Reading a minibinder's interface with lumazine synthase

The surface in question lies on 6,7-dimethyl-8-ribityllumazine synthase, or lumazine synthase, from the Bacteroidota/Chlorobiota group. It spans two helices and their neighboring loops, and mixes hydrophobic side chains with polar and acidic ones. A 93-residue minibinder covers it, mainly with its own first two helices.

Target sequence: MKTFSWSSTRIAIVYSEWNSVVTEAMKEGAIKALKGKGILEENIQLIACPGAYEIPLALKMVLDRNKNKMDDTIHGLVALGAVIQGETPHFDVINQGVTQGIMRLMLDTGTPIGFGILTTHTVQQAMDRANPAKGNKGAEAALAMCSMLEVKFDLGH

Starting binder: MSSEELARRLLGFARARVRAAIERGKLDRRVVNDARSIAMLLIAFPNIPEEEFEEAAGVLRELLAKLEARGDSFRDVERLLREVLRELEERRR

Modelled complex:
């Protein structure tokens, strides 16, 4: 008989090093939220990638490792990144592509992925949304992922 | 805490990481990303206390000098750092 336990839940946080101070704020909020659910710190893996564009591939690599078996199955993921308008002429295309890639991975694998990729016009807006004492987007993304893990378990998956 | 207070905390961490990388001679993409973030925070939060502002600017000046000595691997970051440092000089009185 299968039982759900936060203390045995393994999470990977995939985060962009582009705008690193914004994603550091989001990582702080996400980790605090995950630990608040009872997820053990040793079961939270941090995976960096160069920018938001690389996040879907990094997520896929983590999910592909799940197919290889073992006690290290990652049950849920959190994607953290920030793209501020004016940093790239392809701002809209990158944001759409990243969102579609993450959605595709969730649907193809049944694995919840928390969406914590900020797209803002200014650094101040990004910091306000990332700040754990204000927008706390990292925690929001992590907790949404956790909620979907509960839904998945409740539905027999 | 306010986003300015959070920015000051994160600026401190990024500054320390960049300084350590300079001291070890490990100038890679991670340190470049930290320097870019420092530059953006200094521009975005002009009310950061003068001492903290100058310390971060000093780290950026030191990094810029190291990058220039190594050639053209980080030209975009060099350009950003020059622009940020010029802006800092214009703010100082």
């Amino acid at each position: 008989m299968k039982t759900f336990s936060w203390s045995s839940t393994r999470i990977a946080i995939v985060y962009s090093e582009w705008n690193s101070v914004v994603t550091e704020a989001m990582k702080e909020g996400a980790i605090k939220a995950l630990k608040g659910k009872g997820i053990l710190e040793e079961n939270i893996q941090l995976i960096a990638c160069p920018g938001a564009y690389e996040i879907p591939l990094a997520l896929k690599m983590v999910l592909d490792r799940n197919k290889n078996k073992m006690d290290d199955t990652i049950h849920g993921l959190v994607a953290l990144g920030a793209v501020i308008q004016g940093e790239t002429p392809h701002f809209d295309v990158i944001n759409q592509g990243v969102t579609q890639g993450i959605m595709r991975l969730m649907l193809d694998t049944g694995t919840p992925i928390g969406f914590g990729i900020l797209t803002t016009h200014t650094v101040q807006q990004a910091m306000d949304r990332a700040n754990p004492a204000k927008g706390n987007k990292g925690a929001e993304a992590a907790l949404a992922m956790c909620s979907m893990l509960e839904v998945k378990f409740d539905l027999g998956h | 805490m306010s986003s300015e207070e959070l920015a000051r905390r994160l600026l401190g961490f990024a500054r320390a990481r960049v300084r350590a990388a300079i001291e070890r001679g490990k100038l890679d993409r991670r340190v470049v990303n930290d320097a870019r973030s420092i530059a953006m925070l200094l521009i975005a939060f002009p009310n950061i206390p003068e001492e903290e502002f100058e310390e971060a600017a000093g780290v950026l000046r030191e990094l810029l000098a190291k990058l220039e000595a190594r050639g053209d691997s980080f030209r975009d970051v060099e350009r950003l750092l020059r622009e940020v440092l010029r802006e800092l000089e214009e703010r100082r009185r």

Every structure and outcome here comes from computer prediction, not measurement. Each mutant carries one or more swaps in the binder and is compared with the parent, the best design up to that point.

1. Problem: What's the predicted binding verdict on F45L? Solution: Unfavorable, with weaker binding expected. The binder's Phe45 sits in the loop after helix 2 and rests against the target's Gln124 and Met127. With leucine there, the binder cannot be placed reliably. Leucine is still hydrophobic, so the broad, flat ring probably supplies a fit that greasiness alone cannot.

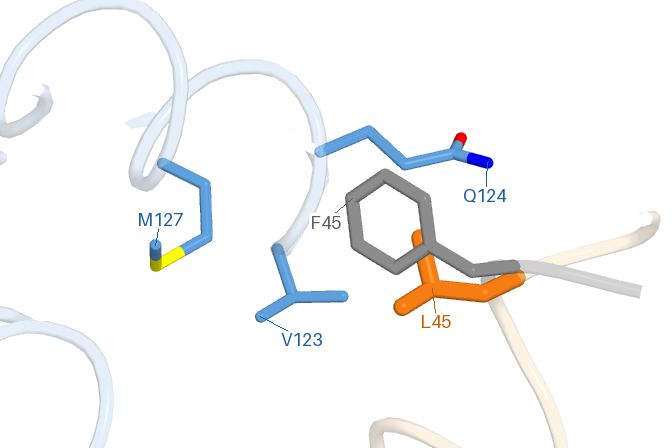
F45L beside the target's Val123, Gln124 and Met127, with the old side chain gray, the new one orange and target residues blue. These views use one predicted model apiece and draw its polar contacts as dashes; the text goes by what most predictions agree on, which may be fewer bonds.

2. Problem: Is predicted binding preserved, improved, or reduced following L41V? Solution: Greatly improved, and this mutant becomes the parent. Leucine and valine at this helix 2 position both contact the target's Val21, but the surroundings shift. The binder's Leu10 now reaches the target's Glu24, its Asn33 hydrogen-bonds to the backbone of Pro50, and its Ser37 meets Asn19. The binder's Arg17 loses a salt bridge to the target's Glu24, while Ser37 gives up a hydrogen bond to Ser20 and its packing against Val21. The shorter side chain may let the helices settle more comfortably.

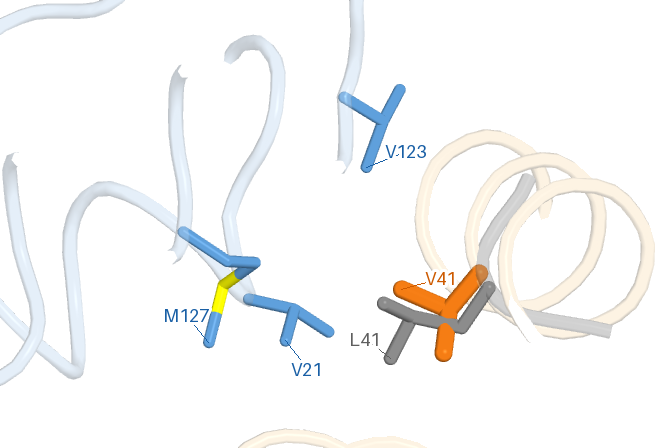
L41V with the target's Val21, Val123 and Met127.

3. Problem: Sort L6S/L10A/L11E into one of three bins: stronger binder, weaker binder, or no change. Solution: A much weaker binder, by prediction. In the parent's helix 1, Leu6 lies against the target's Met127 and Asn131, Leu10 covers Val21, Glu24 and Ala25, and Leu11 only grazes Val21. The mutant has no dependable docked position. Stripping so much hydrophobic surface from one helix is the likely cause, though the three swaps cannot be separated.

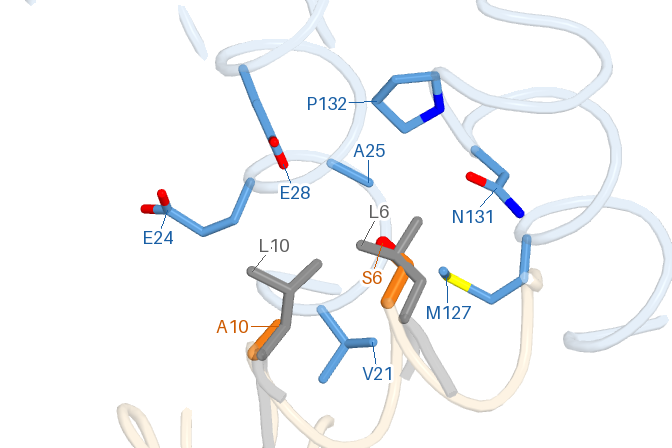
L6S and L10A near the target's Val21, Glu24, Ala25, Met127 and Asn131.

4. Problem: Should you prioritize S2R/F45E when choosing which binders to make? Solution: No, predicted binding falls sharply. The binder's Ser2, near the start of the chain, only brushes the target's Asn131, whereas Phe45 leans on Gln124 and Met127. How the mutant docks is uncertain. A charged glutamate seems a poor substitute for a ring beside methionine, but the new arginine may contribute too.

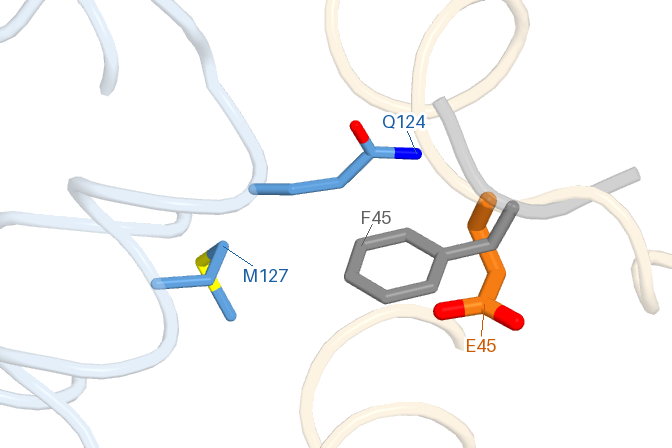
F45E with the target's Gln124 and Met127.

5. Problem: Does R17F/D34Y/F45H help or hurt? Solution: It hurts predicted binding badly. In the parent, Arg17 on helix 1 skims the target's Ser20 and Glu24, Asp34 on helix 2 hydrogen-bonds to Ser20, and Phe45 covers Gln124 and Met127. No trustworthy complex emerges for the mutant. Two bulky rings may crowd a polar area, and histidine is smaller and more polar than phenylalanine. Any of these could matter.

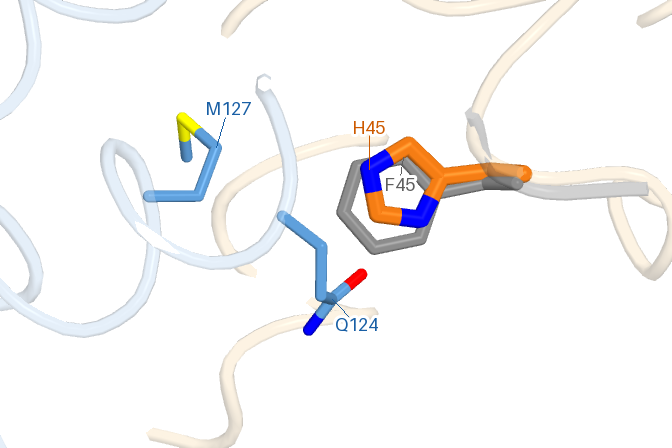
F45H, laid onto the parent's pose, with the target's Gln124 and Met127.

6. Problem: How does R17E change binding to the target? Solution: It erodes predicted binding. The binder's Arg17 makes only glancing contact with the target's Ser20 and Glu24, and the glutamate replacing it makes no lasting contact at all. Charge acts over a distance, so even a loosely engaged positive side chain plausibly suits the acidic Glu24 better than a negative one.

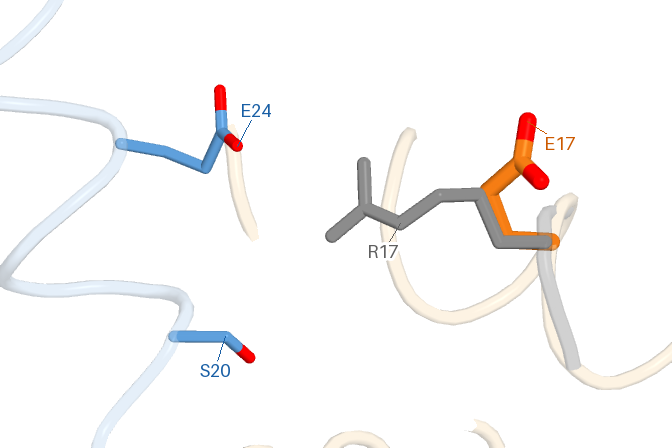
R17E near the target's Ser20 and Glu24.

7. Problem: What's the verdict on L6M? Solution: Unfavorable, with weaker modelled binding. Methionine in the binder's helix 1 keeps leucine's contacts with the target's Met127 and Asn131, and extends to Ala25 and Pro132. The contacts do not explain the drop, and they show that touching more residues need not mean a better fit.

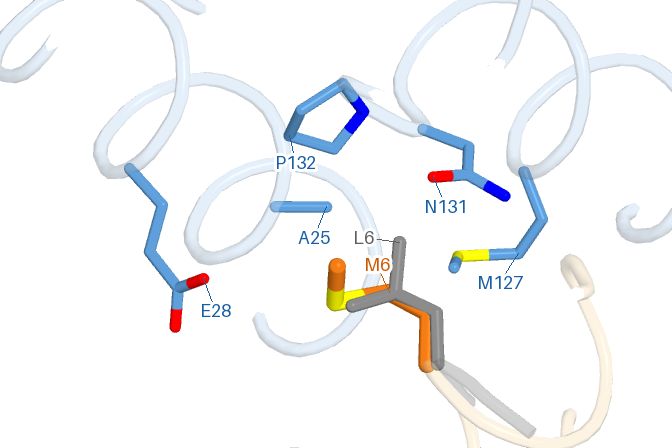
L6M among the target's Ala25, Met127, Asn131 and Pro132.

8. Problem: Is binding preserved, improved, or reduced following L10K/S37Q/A44V? Solution: Greatly reduced, the prediction says. The parent's Leu10 covers the target's Val21, Glu24 and Ala25. On helix 2, its Ser37 nestles against Asn19 and Ser20 and hydrogen-bonds to the backbone of Ser20 and Val21, while its Ala44 meets Val123. The mutant cannot be docked with confidence. It puts a charge on a largely hydrophobic spot and enlarges two small, close-fitting side chains, so there are several suspects.

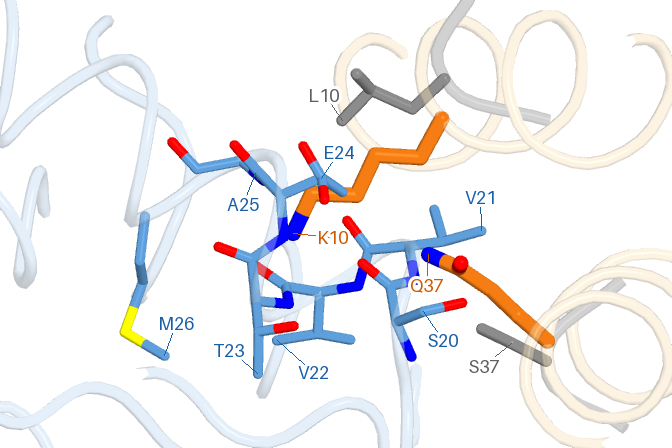
L10K and S37Q, laid onto the parent's pose, with the target's Ser20, Val21, Glu24 and Ala25.

9. Problem: Which bin takes A14F/R36V/F45I: stronger, weaker, or no change? Solution: Far weaker in predicted binding. The parent's Ala14, on helix 1, just reaches the target's Val21, its Arg36 on helix 2 lies against Trp18, and its Phe45 meets Gln124 and Met127. The mutant's placement is unresolved. A ring at 14 may lack room, valine at 36 may be too short for the tryptophan, and isoleucine at 45 offers no aromatic face.

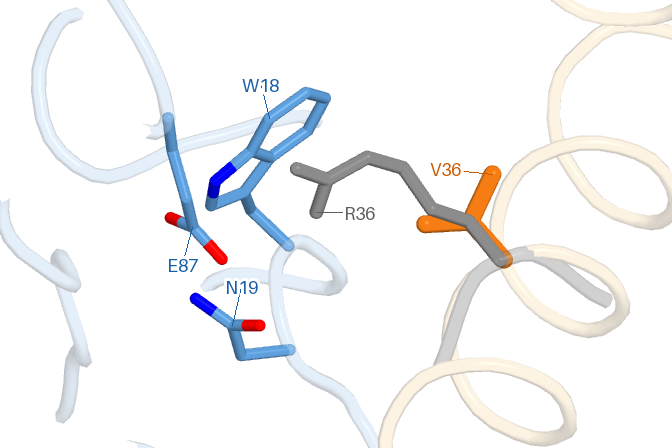
R36V, laid onto the parent's pose, with the target's Trp18, Asn19 and Glu87.

10. Problem: Should you prioritize L10I? Solution: No, computed binding falls steeply. Isoleucine touches the same target residues as leucine: Val21, Glu24 and Ala25. Across on helix 2, however, the binder's Asn33 and Asp34 lose their hydrogen bonds to the target's Pro50 and Ser20, and its Arg30 stops packing against Glu17. A new bond from the binder's Ser37 to Ser20, and a contact from its Met40 to Asn19, do not compensate. Isoleucine branches closer to the backbone, which may nudge the whole binder out of its best seating.

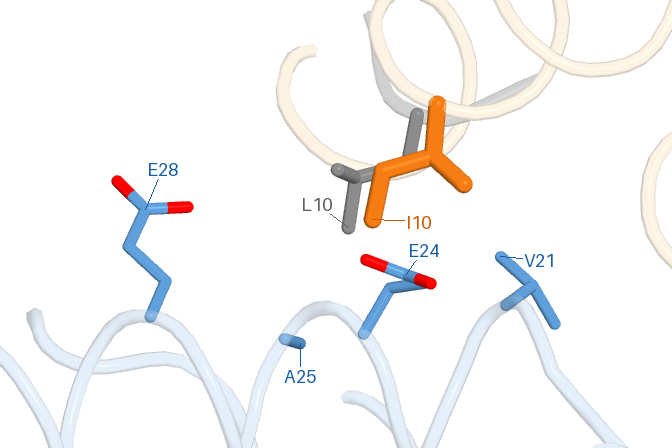
L10I with the target's Val21, Glu24, Ala25 and Glu28.

11. Problem: Does N33A/F74Y/L80F help or hurt? Solution: It is predicted to hurt. The parent's Asn33, on helix 2, contacts the target's Glu17 and Trp18 and hydrogen-bonds to the backbone of Pro50. Alanine keeps only the Glu17 contact, while the binder's Ser3 gains packing against the target's Asp128. Binder positions 74, in a loop, and 80, in helix 4, stay off the interface. Losing the asparagine is the most visible explanation, but the distant swaps could affect the fold.

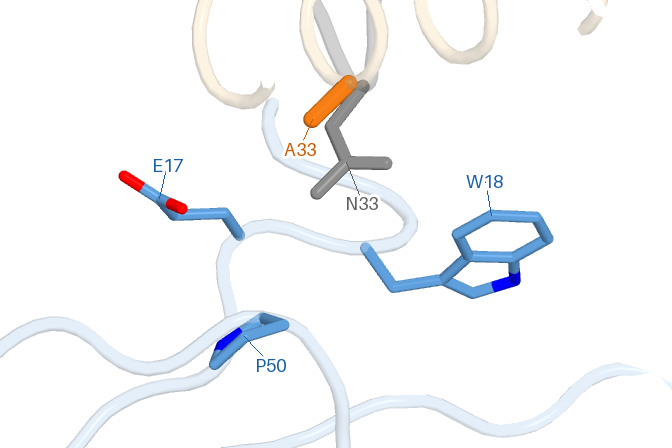
N33A beside the target's Glu17, Trp18 and Pro50.

12. Problem: Briefly, how does R29P/R30L/R36K change binding? Solution: It severely erodes modelled binding. All three swaps lie in the binder's helix 2. Proline at 29 drops arginine's contact with the target's Pro50. Leucine at 30 touches Glu17 and Pro50 but cannot keep the salt bridge to Glu17, and lysine at 36 still lies against Trp18. The missing charge pair may be responsible, as may a backbone constrained by proline.

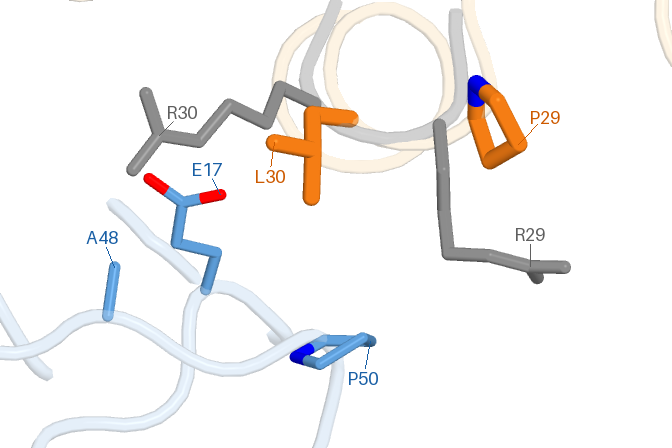
R30L and R29P near the target's Glu17, Ala48 and Pro50.

13. Problem: What's the binding verdict on R30V/A44I/F45Y? Solution: Strongly unfavorable, with much weaker binding predicted. The parent's Arg30 pairs with the target's Glu17, its Ala44 fits against Val123, and its Phe45 meets Gln124 and Met127. No convincing arrangement is found for the mutant. Valine cannot form the salt bridge, and the other swaps add bulk where space may be tight. Tyrosine keeps the ring, but cannot be judged on its own here.

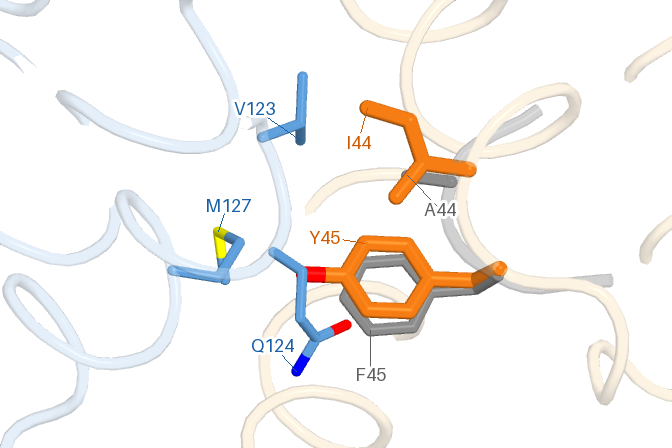
A44I and F45Y, laid onto the parent's pose, with the target's Val123, Gln124 and Met127.

14. Problem: Is binding preserved, improved, or reduced following F45S? Solution: Predicted binding is heavily reduced. Once serine replaces the binder's ring against the target's Gln124 and Met127, the docking becomes unreliable. As with leucine earlier, this single swap suggests that the site needs a large, flat hydrophobic surface, and a small polar side chain offers almost none.

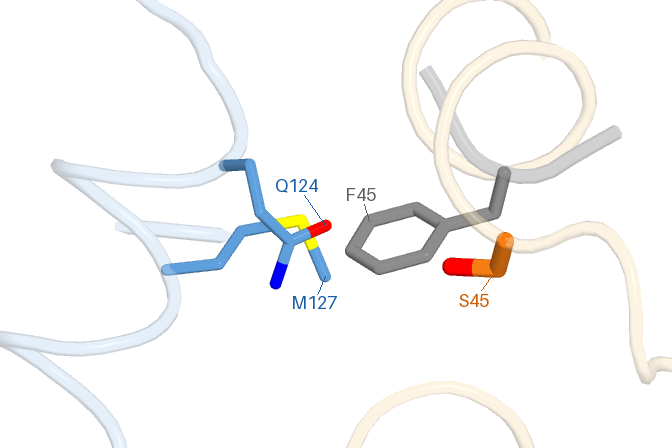
F45S with the target's Gln124 and Met127.

15. Problem: Sort M40E/V77L: stronger binder, weaker binder, or no change? Solution: A stronger binder by prediction, and the new parent. On the binder's helix 2, Met40 contacts the target's Val123, whereas Glu40 gives that up and sits near the like-charged Glu87. Binder position 77, in helix 4, has no persistent target contact before or after. These contacts do not account for the gain. Leucine might improve the binder's internal packing, but neither swap is tested alone.

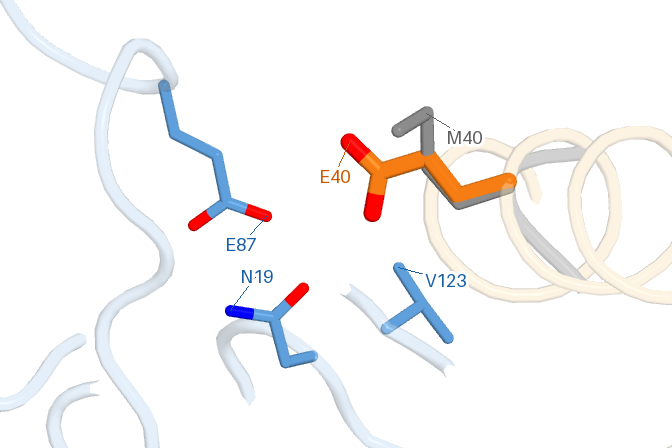
M40E near the target's Asn19, Glu87 and Val123.

16. Problem: Should you prioritize F13K/D28T/V59A when choosing what to make? Solution: Yes, predicted binding rises, and these swaps are kept. The parent's Phe13, on helix 1, has no stable hold on the target, but Lys13 forms a salt bridge with the target's Glu28, joining the binder's Arg9. Binder positions 28, in a loop, and 59, in helix 3, remain out of contact. The new charge pair is a plausible reason, though the credit belongs to the three swaps together.

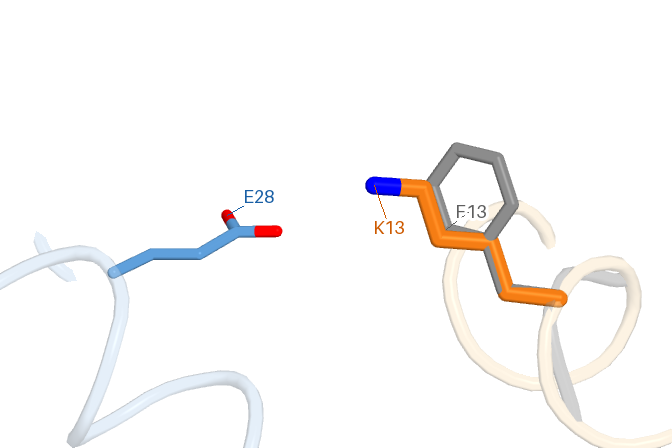
F13K with the target's Glu28.

This last mutant is the best design overall. It carries F13K/D28T/M40E/L41V/V59A/V77L, has a confidently modelled interface, and is predicted to bind far better than the starting design.

Final binder: MSSEELARRLLGKARARVRAAIERGKLTRRVVNDARSIAEVLIAFPNIPEEEFEEAAGALRELLAKLEARGDSFRDLERLLREVLRELEERRR

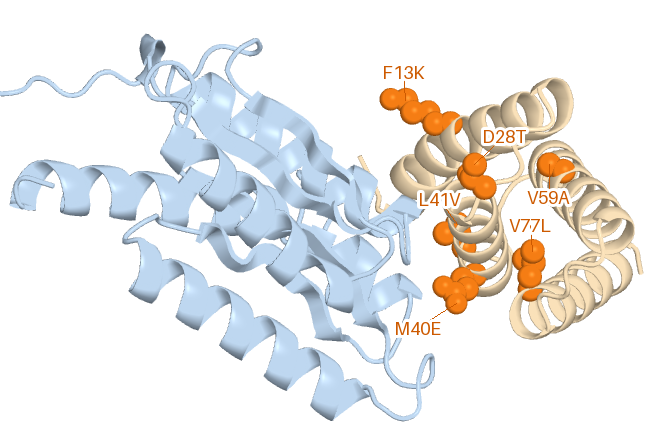
The whole final complex, with the target pale blue, the binder pale orange and the side chains that differ from the start as orange spheres.

What does this target want? The predictions favor precisely shaped hydrophobic side chains over its Val21, Ala25 and Met127. On the binder, that means leucine at 6 and 10, valine at 41 and phenylalanine at 45, each supported by a single-swap comparison. Small residues at 37 and 44 also appear suitable, though they are changed only alongside other positions.

Around that center, the predictions favor positive charge facing the target's acids: the binder's Arg9 and Lys13 toward Glu28, its Arg30 toward Glu17, and its Arg17 near Glu24. The final binder also keeps polar partners, with Ser3 bonding to the target's Asp128 and Asn131, and Asp34 and Ser37 bonding to Ser20. Its Asn33 and Arg36 lie against the target's Glu17 and Trp18. Glu40 is accepted in combination with Leu77, which is no evidence that like charges help.

The predictions argue against replacing the binder's Phe45, putting an acid at its position 17, or adding bulk at 37 and 44 along with other changes. They also discourage treating hydrophobic residues as interchangeable, since methionine at 6 and isoleucine at 10 keep their target contacts and still lower predicted binding.